This site on UDP-glucose 6-dehydrogenase, an enzyme that oxidizes UDP-glucose to UDP-glucuronate, poses a mixed chemical problem. Greasy side chains lie beside backbone that can still form hydrogen bonds, and around them sit several acidic residues, a lysine, a tryptophan and a proline. A binder has to cover the greasy part without stranding polar groups, and answer the charges at the edges. The binder here was a nanobody, redesigned a few residues at a time. Structures and binding effects alike are computed predictions, and none should be taken as an experimental result.

The target, from a Bacteroidota bacterium: MEATENVNISQKVILVSEIEKYFEGNLEGKTIAMWGLAFKANTDDIREASSLDNINLLLQKGAKIVAYDLIAEENVRKLLGDKISYAKTMYDALEKADALFIATEWPEFKNPNFEMMAKKMNNKAIFDGRNMYPLEVPEQNGFYYKSIGRKTIQ

The starting nanobody, and the first parent: EVQLVESGGGLVQAGGSLRLSCAASGFISSLRITYWYRQAPGKEREWVAAISRKGSITYADSVKGRFTISRDNSKNTVYLQMNSLKPEDTAVYYCNVLELLNYVIYDEYWGQGTQVTVSS

The two are predicted to dock like this:
């Protein structure tokens, strides 16, 4: 059933389309920070769009990517090389980033320093593929926050 | 097959110290990040510290400056040195090891936990 697979693919990368919408259809030259590159083995979750699929789509749309991950960076470097940049810390990834895309639910990402994030980023915008936060948390910190299946915080 | 055994828990007075160990049996060759978590009665499990194979270390704010995570690669063991212990540190402490199965796919292994009780 081709239509069912097309819907599943669209849902797996829906946040890339939301990022593109946030920038009014123009990702050329935007820097997207990614927190997380790995995902847990459990293959039936539709939220399981791999960070690689999202990276490839963002690159195709002209974005630059700076990624942070503790576990998968070395393997992703072997695969993608210098097509993206790699940050040493989660906050180094945010330096002058135009938006943050959260792809993996690492415990380090659950209680970040939102003041430091706002200071480093060009825009206070988070696209959260893992629903890491109660909606009031990014709202109280003044962040645009798009997550999966929940209302957008503007 | 990987099996994780925590040890070093016990009863200690406030202000005291304990050293927890997480020993892995078998060989973890693809990824070597270890988390320590803890869970107090009636509370959600919370992350405490992390150490990667290459020595990158992070701590939760609540333990920073008091706890030190380290590893001994020759023994395939990760340690949590806990100093200046407080009654609020009372919990079952778990080690959690992540292993890469493929380039970006990981699985995780958990120990059974070791009890730490800090009396006032």
């Amino acid at each position: 059933m081709e239509a069912t697979e097309n819907v599943n693919i669209s849902q797996k990368v829906i946040l890339v389309s939301e990022i593109e919408k946030y920038f009014e259809g123009n990702l050329e030259g935007k820097t997207i920070a990614m927190w997380g590159l790995a995902f847990k083995a459990n293959t039936d979750d539709i939220r399981e769009a791999s960070s690689l699929d999202n990276i490839n789509l963002l690159l195709q749309k002209g974005a630059k990517i700076v990624a942070y991950d503790l576990i998968a960076e070395e393997n992703v470097r072997k695969l993608l090389g210098d097509k993206i940049s790699y940050a040493k810390t989660m906050y180094d990834a945010l330096e002058k980033a135009d938006a943050l895309f959260i792809a993996t639910e690492w415990p380090e990402f659950k209680n970040p320093n939102f003041e430091m994030m706002a200071k480093k980023m060009n825009n206070k915008a988070i696209f959260d593929g893992r629903n890491m936060y109660p909606l009031e948390v990014p709202e109280q910190n003044g962040f645009y926050y798009k997550s999966i299946g929940r209302k957008t915080i503007q | 097959e990987v099996q994780l055994v925590e040890s070093g828990g016990g009863l200690v007075q406030a202000g005291g110290s304990l050293r927890l160990s997480c020993a892995a049996s078998g060989f973890i060759s693809s990824l070597r990040i270890t988390y320590w978590y803890r869970q107090a009665p009636g509370k959600e499990r919370e992350w405490v510290a992390a150490i990667s194979r290459k020595g990158s270390i992070t701590y939760a704010d609540s333990v920073k400056g008091r706890f030190t995570i380290s590893r001994d690669n020759s023994k395939n063991t990760v340690y949590l040195q806990m100093n200046s212990l407080k009654p609020e540190d009372t919990a079952v402490y778990y080690c959690n090891v992540l292993e890469l199965l493929n380039y970006v796919i990981y699985d995780e292994y958990w120990g059974q936990g070791t009890q730490v009780t800090v009396s006032s």

Both chains are numbered sequentially, so the nanobody's numbers follow no antibody scheme. In the starting model, the nanobody's CDR3 carried most of the interface. V104, I105 and Y106 ran along target residues L37 to A41, L98 and L100 covered target I71, and Y103 met target N75. CDR1 added I33 and Y35, while K54 in CDR2 paired with target E74.

The first mutant carried three CDR3 replacements, V104G, I105R and Y106F. Its modelled interface deteriorated badly, and the parent was kept. In the parent, V104 and I105 packed against target F39, and Y106 nestled among A38, F39, K40, I71 and W106 of the target. The model could no longer place any of the three new residues with confidence. Losing greasy bulk at 104 and adding charge at 105 probably hurt, but the trio can't be separated.

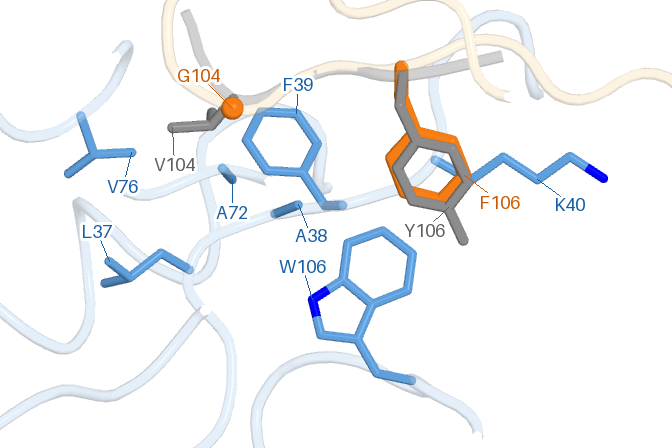
Close-up of V104G and Y106F, with the old side chains gray, the new ones orange and target residues including L37, F39, K40 and W106 blue. Dashes in these pictures mark polar contacts in a single prediction; the text counts only contacts that most of the models share.

Next came R32Q, in CDR1. The modelled interface was essentially unchanged, so the parent stayed. R32 had made no steady contact with the target, whereas Q32 rested on target I71. One added contact of this kind evidently counted for little by itself.

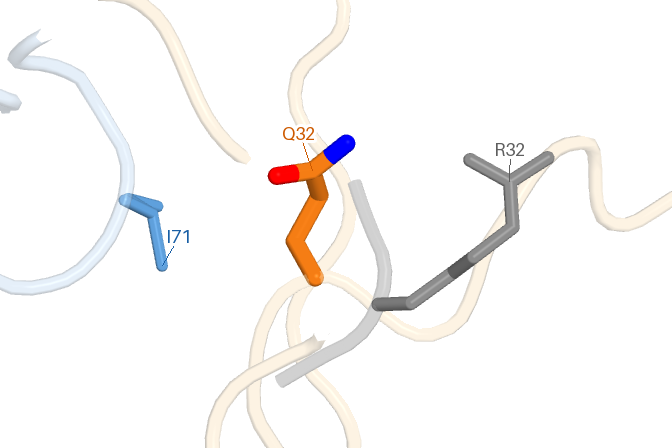
Close-up of R32Q beside target I71.

The L100F mutant changed the middle of CDR3, and its modelled interface deteriorated. The parent's L100 sat against target I71; F100 had no reliable placement. Both side chains are greasy, so the larger, flat aromatic ring may simply have fitted less well. The parent was retained.

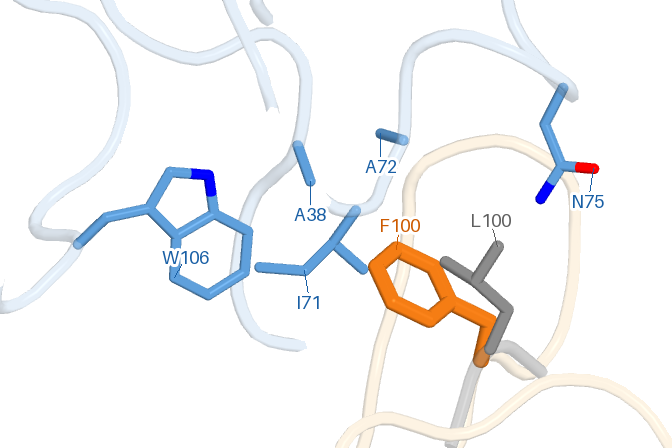
Close-up of L100F, with target residues including I71, A72, N75 and W106.

With Y103W, the modelled interface deteriorated severely, and the parent again carried on. Y103 had packed on target N75 while its backbone hydrogen-bonded to the same residue. The model lost its certainty about where residue 103 belonged once tryptophan was there, perhaps because the side chain was too bulky.

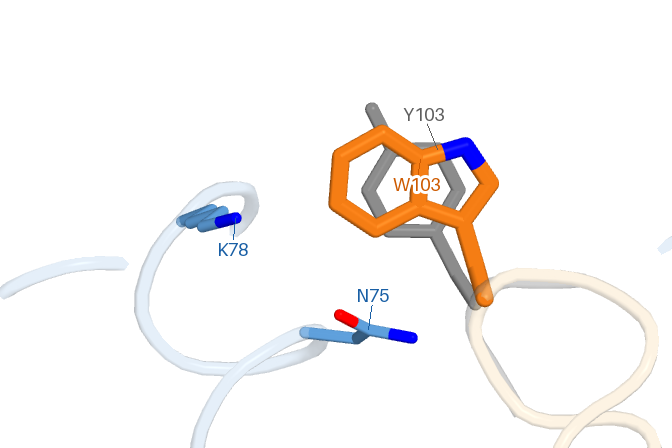
Close-up of Y103W, with target residues N75 and K78.

T58K, in CDR2, also left the modelled interface worse than the parent's, and was dropped. T58 had only grazed target E108. A lysine might be expected to welcome that acidic neighbor, yet no dependable contact appeared, so opposite charge nearby was not enough. The contacts do not say why.

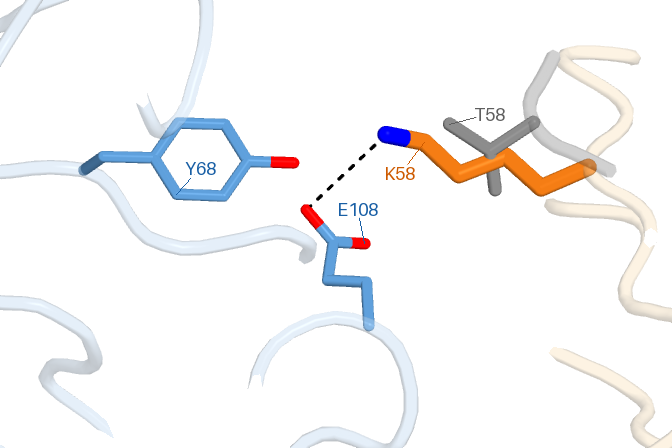
Close-up of T58K, with target residues Y68 and E108.

A50R and Y106E were tried together, and the modelled interface deteriorated badly. A50, in CDR2, had merely brushed target E108, while Y106 was a hub of packing and backbone hydrogen bonds to target F39 and A41. Neither new residue settled into a trustworthy position. A charged glutamate is a poor match for the greasy surroundings of 106, though A50R may share the blame. The parent remained.

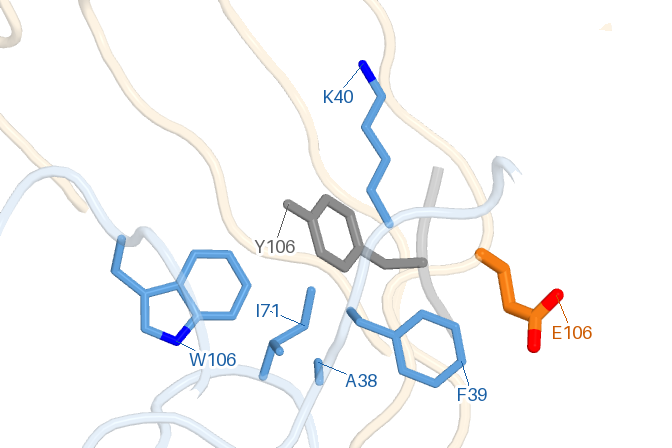
Close-up of Y106E, laid onto the earlier design's pose, with target residues A38, F39, K40, I71 and W106.

Another CDR3 pair, L100E with E108L, brought a similarly large deterioration in the modelled interface, and the parent was kept. L100 had covered target I71, and the nanobody's E108 had formed a salt bridge with target K40. The pair put charge where there had been grease and grease where there had been charge, a plausible reason for the loss, although their shares are unknown.

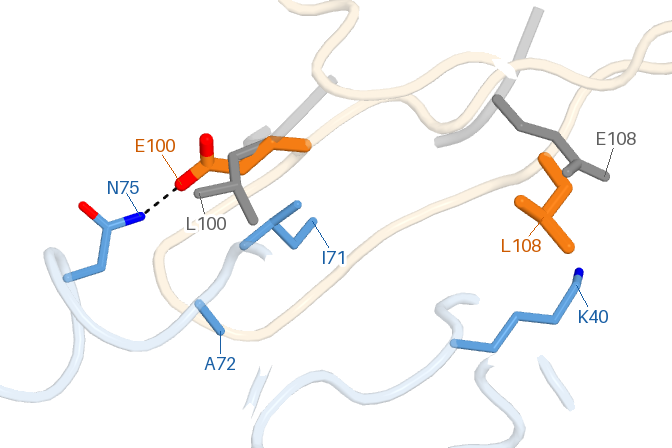
Close-up of L100E and E108L, with target residues K40, I71, A72 and N75.

V104Y left the modelled interface about where it was, and the parent unchanged. V104 had packed on target F39 and L52, with a backbone-to-backbone hydrogen bond to F39. Y104 kept all of that and reached target S50 as well. The extra contact brought no predicted gain, perhaps because tyrosine's polar end offset its added bulk.

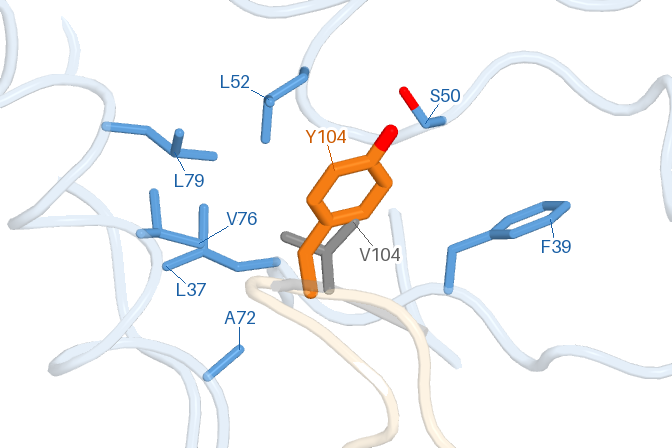
Close-up of V104Y, with target residues including L37, F39, S50 and L52.

In CDR1, Y35W made the modelled interface deteriorate, so it was not adopted. Y35 had packed on target P107 and hydrogen-bonded to target E108. W35 could not be positioned with any assurance. Tryptophan is aromatic too, but it is larger and lacks the hydroxyl, either of which could have mattered.

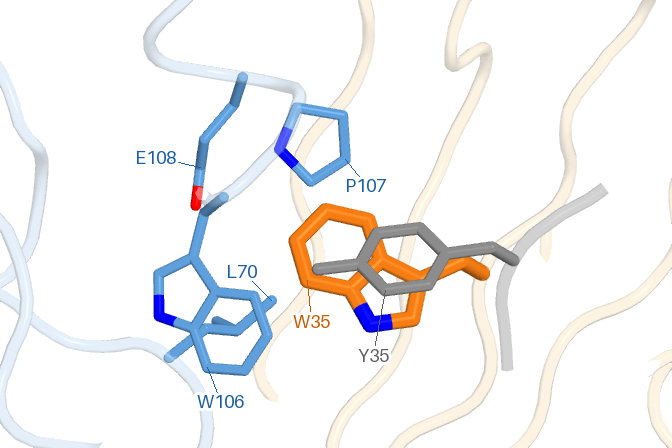
Close-up of Y35W, with target residues L70, W106, P107 and E108.

V104L returned to the position where tyrosine had made no difference, and this time the modelled interface improved. The mutant became the new parent. L104 kept V104's packing on target F39 and L52 and its backbone hydrogen bond, and added contact with target L37. A slightly larger, wholly greasy side chain probably suited these neighbors.

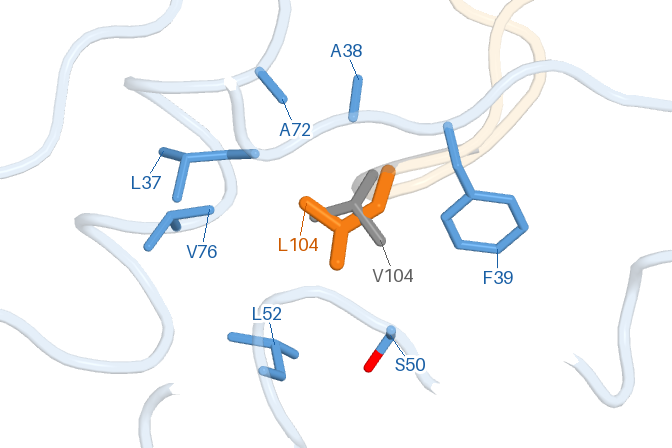
Close-up of V104L, with target residues including L37, F39, L52 and V76.

I33L in CDR1 and Y103L in CDR3 were then combined, and the modelled interface improved again. Both replacements were carried forward. L33 held the same target contacts as I33, namely L70, I71 and W106. L103 kept the backbone hydrogen bond to target N75 and gained packing on target L79, a natural greasy partner for leucine. That makes Y103L the likelier contributor, but the pair was never split.

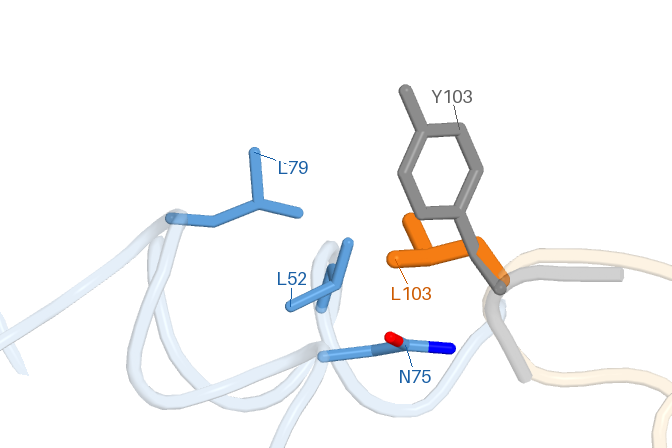
Close-up of Y103L, with target residues L52, N75 and L79.

L100Y replaced the same leucine as before, and the modelled interface deteriorated sharply. The parent stood. L100 still leaned on target I71, but Y100 found no clear position. Phenylalanine had also failed here, so an aromatic ring may be too large for this spot, with or without a hydroxyl.

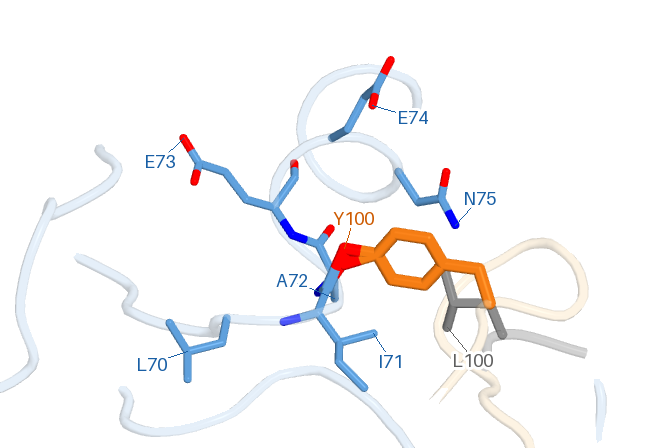
Close-up of L100Y, with target residues including I71, A72, E74 and N75.

R32Q came back, now alongside S56R in CDR2, and the modelled interface improved. Both became part of the parent. Q32 packed on target I71, just as R32 had come to do. S56 had touched nothing steadily, whereas R56 formed a salt bridge with target E73, packed on L70 and hydrogen-bonded to the backbone of A87 and K88. Since R32Q alone had been neutral in an earlier parent, the new arginine's charge pairing is the more likely source of the gain, though not a proven one.

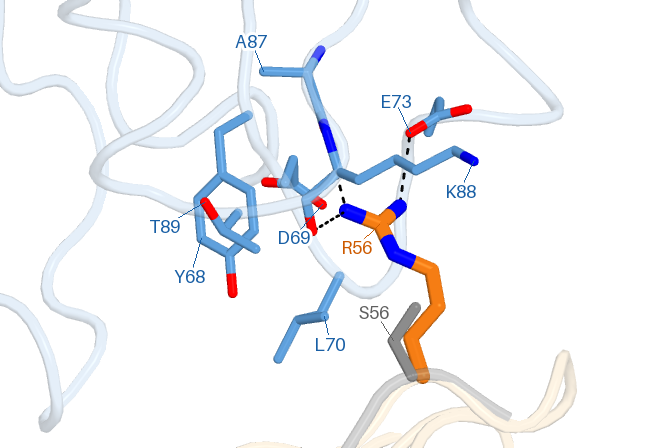
Close-up of S56R, with target residues including L70, E73, A87 and K88.

The Y35F and Y106W mutant fell far behind, its modelled interface deteriorating heavily, and the parent was kept. F35 still packed on target W106 and P107 but lost the hydrogen bond to target E108, as expected without a hydroxyl. W106 of the nanobody kept the backbone hydrogen bonds to target F39 and A41, yet of Y106's packing only the contact with A38 survived. Either loss could have weighed on the result.

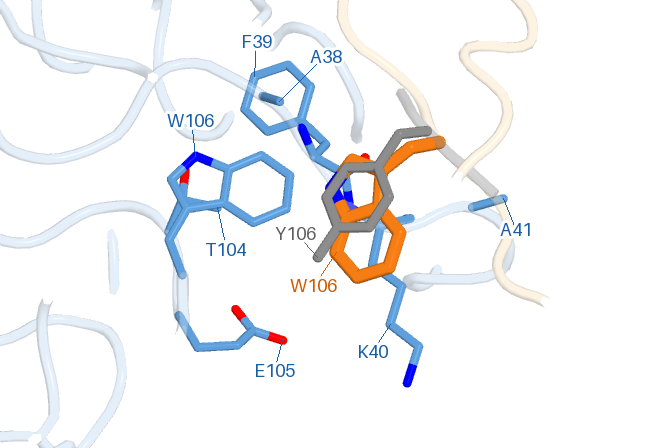
Close-up of Y106W, with target residues including A38, F39, K40 and W106.

Y35F appeared again, paired with L98F in CDR3, and again the modelled interface deteriorated badly. Neither replacement was retained. F35 packed only on target P107, once more without the hydrogen bond to E108, while F98 still covered target W106 as L98 had. The missing polar partner for E108 is a reasonable suspect, but L98F was never tested alone.

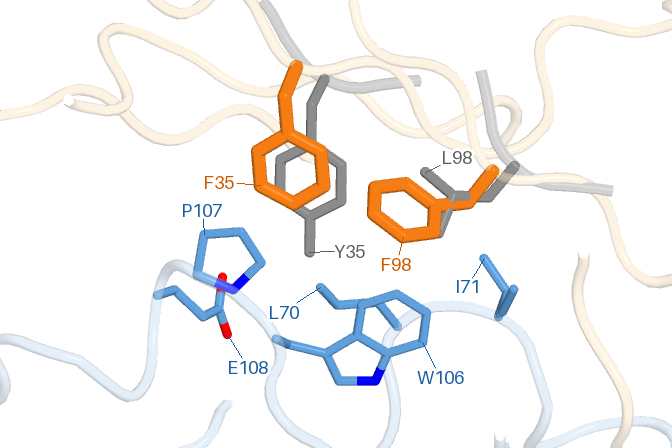
Close-up of Y35F and L98F, with target residues I71, W106, P107 and E108 among those drawn.

L98V trimmed that same CDR3 side chain, and the modelled interface improved, making this mutant the parent. V98 stayed against target W106 and also touched I71. Elsewhere, however, L33 and Y35 let go of target W106, and L104 let go of F39. With more contacts lost than gained, the tally does not explain the improvement.

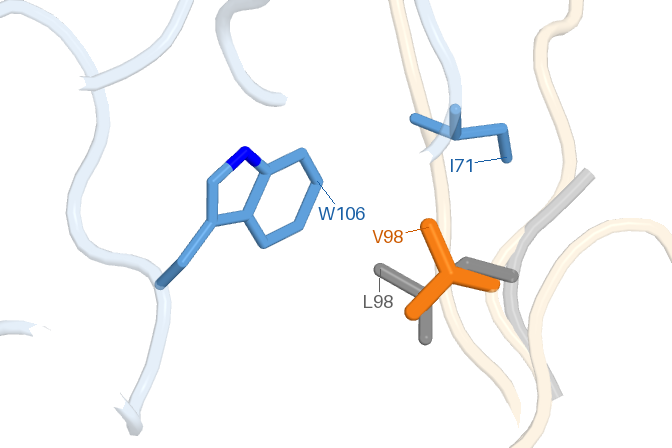
Close-up of L98V, with target residues I71 and W106.

I105N and Y106P, neighbors in CDR3, caused a large deterioration in the modelled interface, and the parent was left as it was. N105 exchanged greasy packing on target F39 and A41 for hydrogen bonds to their backbone. P106 hardly met the target and lost both backbone hydrogen bonds, a kind of bonding that proline restricts. The disturbance spread: L103 lost its hydrogen bond to target N75.

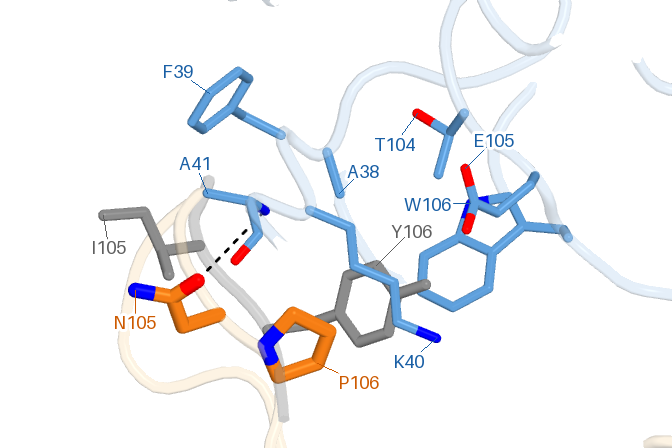
Close-up of I105N and Y106P, with target residues including F39, K40, A41 and W106.

K54R, T58I and E99N formed the next mutant, whose modelled interface improved, and all three were kept. In CDR2, R54 preserved K54's salt bridge with target E74, and I58 packed on target L70 and E108, where T58 had only skimmed the surface. In CDR3, N99 grazed target I71 much as E99 had. The greasier residue at 58 offers the clearest reason for the gain, but the three were not separated.

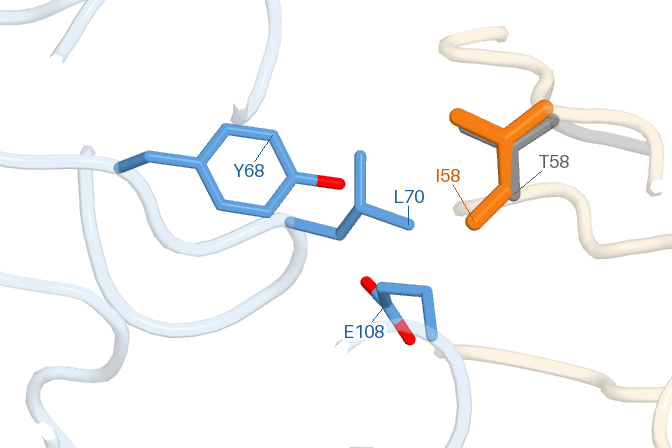
Close-up of T58I, with target residues Y68, L70 and E108.

That mutant was the best of the run, with a modelled interface far better than the starting one. It carries R32Q, I33L, K54R, S56R, T58I, L98V, E99N, Y103L and V104L.

The best design: EVQLVESGGGLVQAGGSLRLSCAASGFISSLQLTYWYRQAPGKEREWVAAISRRGRIIYADSVKGRFTISRDNSKNTVYLQMNSLKPEDTAVYYCNVVNLLNLLIYDEYWGQGTQVTVSS

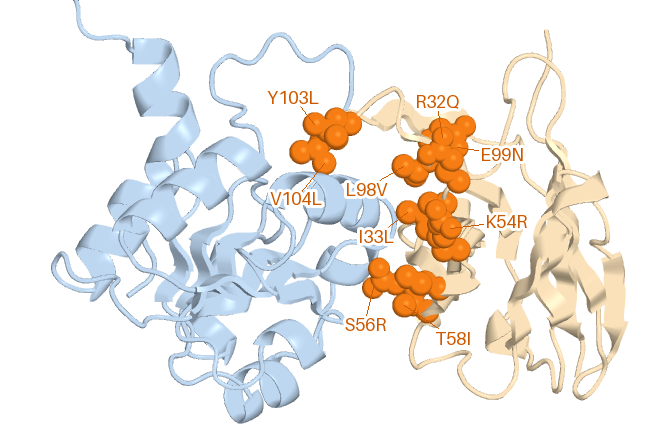
The whole final complex, target pale blue and binder pale orange, with the side chains that differ from the start shown as orange spheres.

What the predictions favor at this target is a greasy CDR3 core ringed by well-placed polar and charged groups. At nanobody position 104, a medium-sized greasy side chain suits target L52 and its neighbors: leucine helped, while tyrosine added contact without gain. Position 100 calls for leucine against target I71, since phenylalanine, tyrosine and, in a pair, glutamate all did worse. At 103, tryptophan is best avoided; leucine looks good beside target L79, though it arrived with I33L. Valine at 98 is favored for reasons the contacts leave open.

Tyrosine should stay at 106, where every mutant that replaced it did far worse, though always with other changes. Isoleucine at 105 is the safe choice on similarly shared evidence. Y35 also merits keeping: it both packs and hydrogen-bonds to target E108, and neither tryptophan nor, in pairs, phenylalanine matched it.

At the edges, charge should meet its opposite. Arginines at 54 and 56 face target E74 and E73, and the nanobody's E108 pairs with target K40. Yet charge is no cure-all, as lysine at 58 showed; isoleucine there came with a gain, in company. Above all, the predictions warn against putting charge into the greasy center or oversized rings where leucine already fits.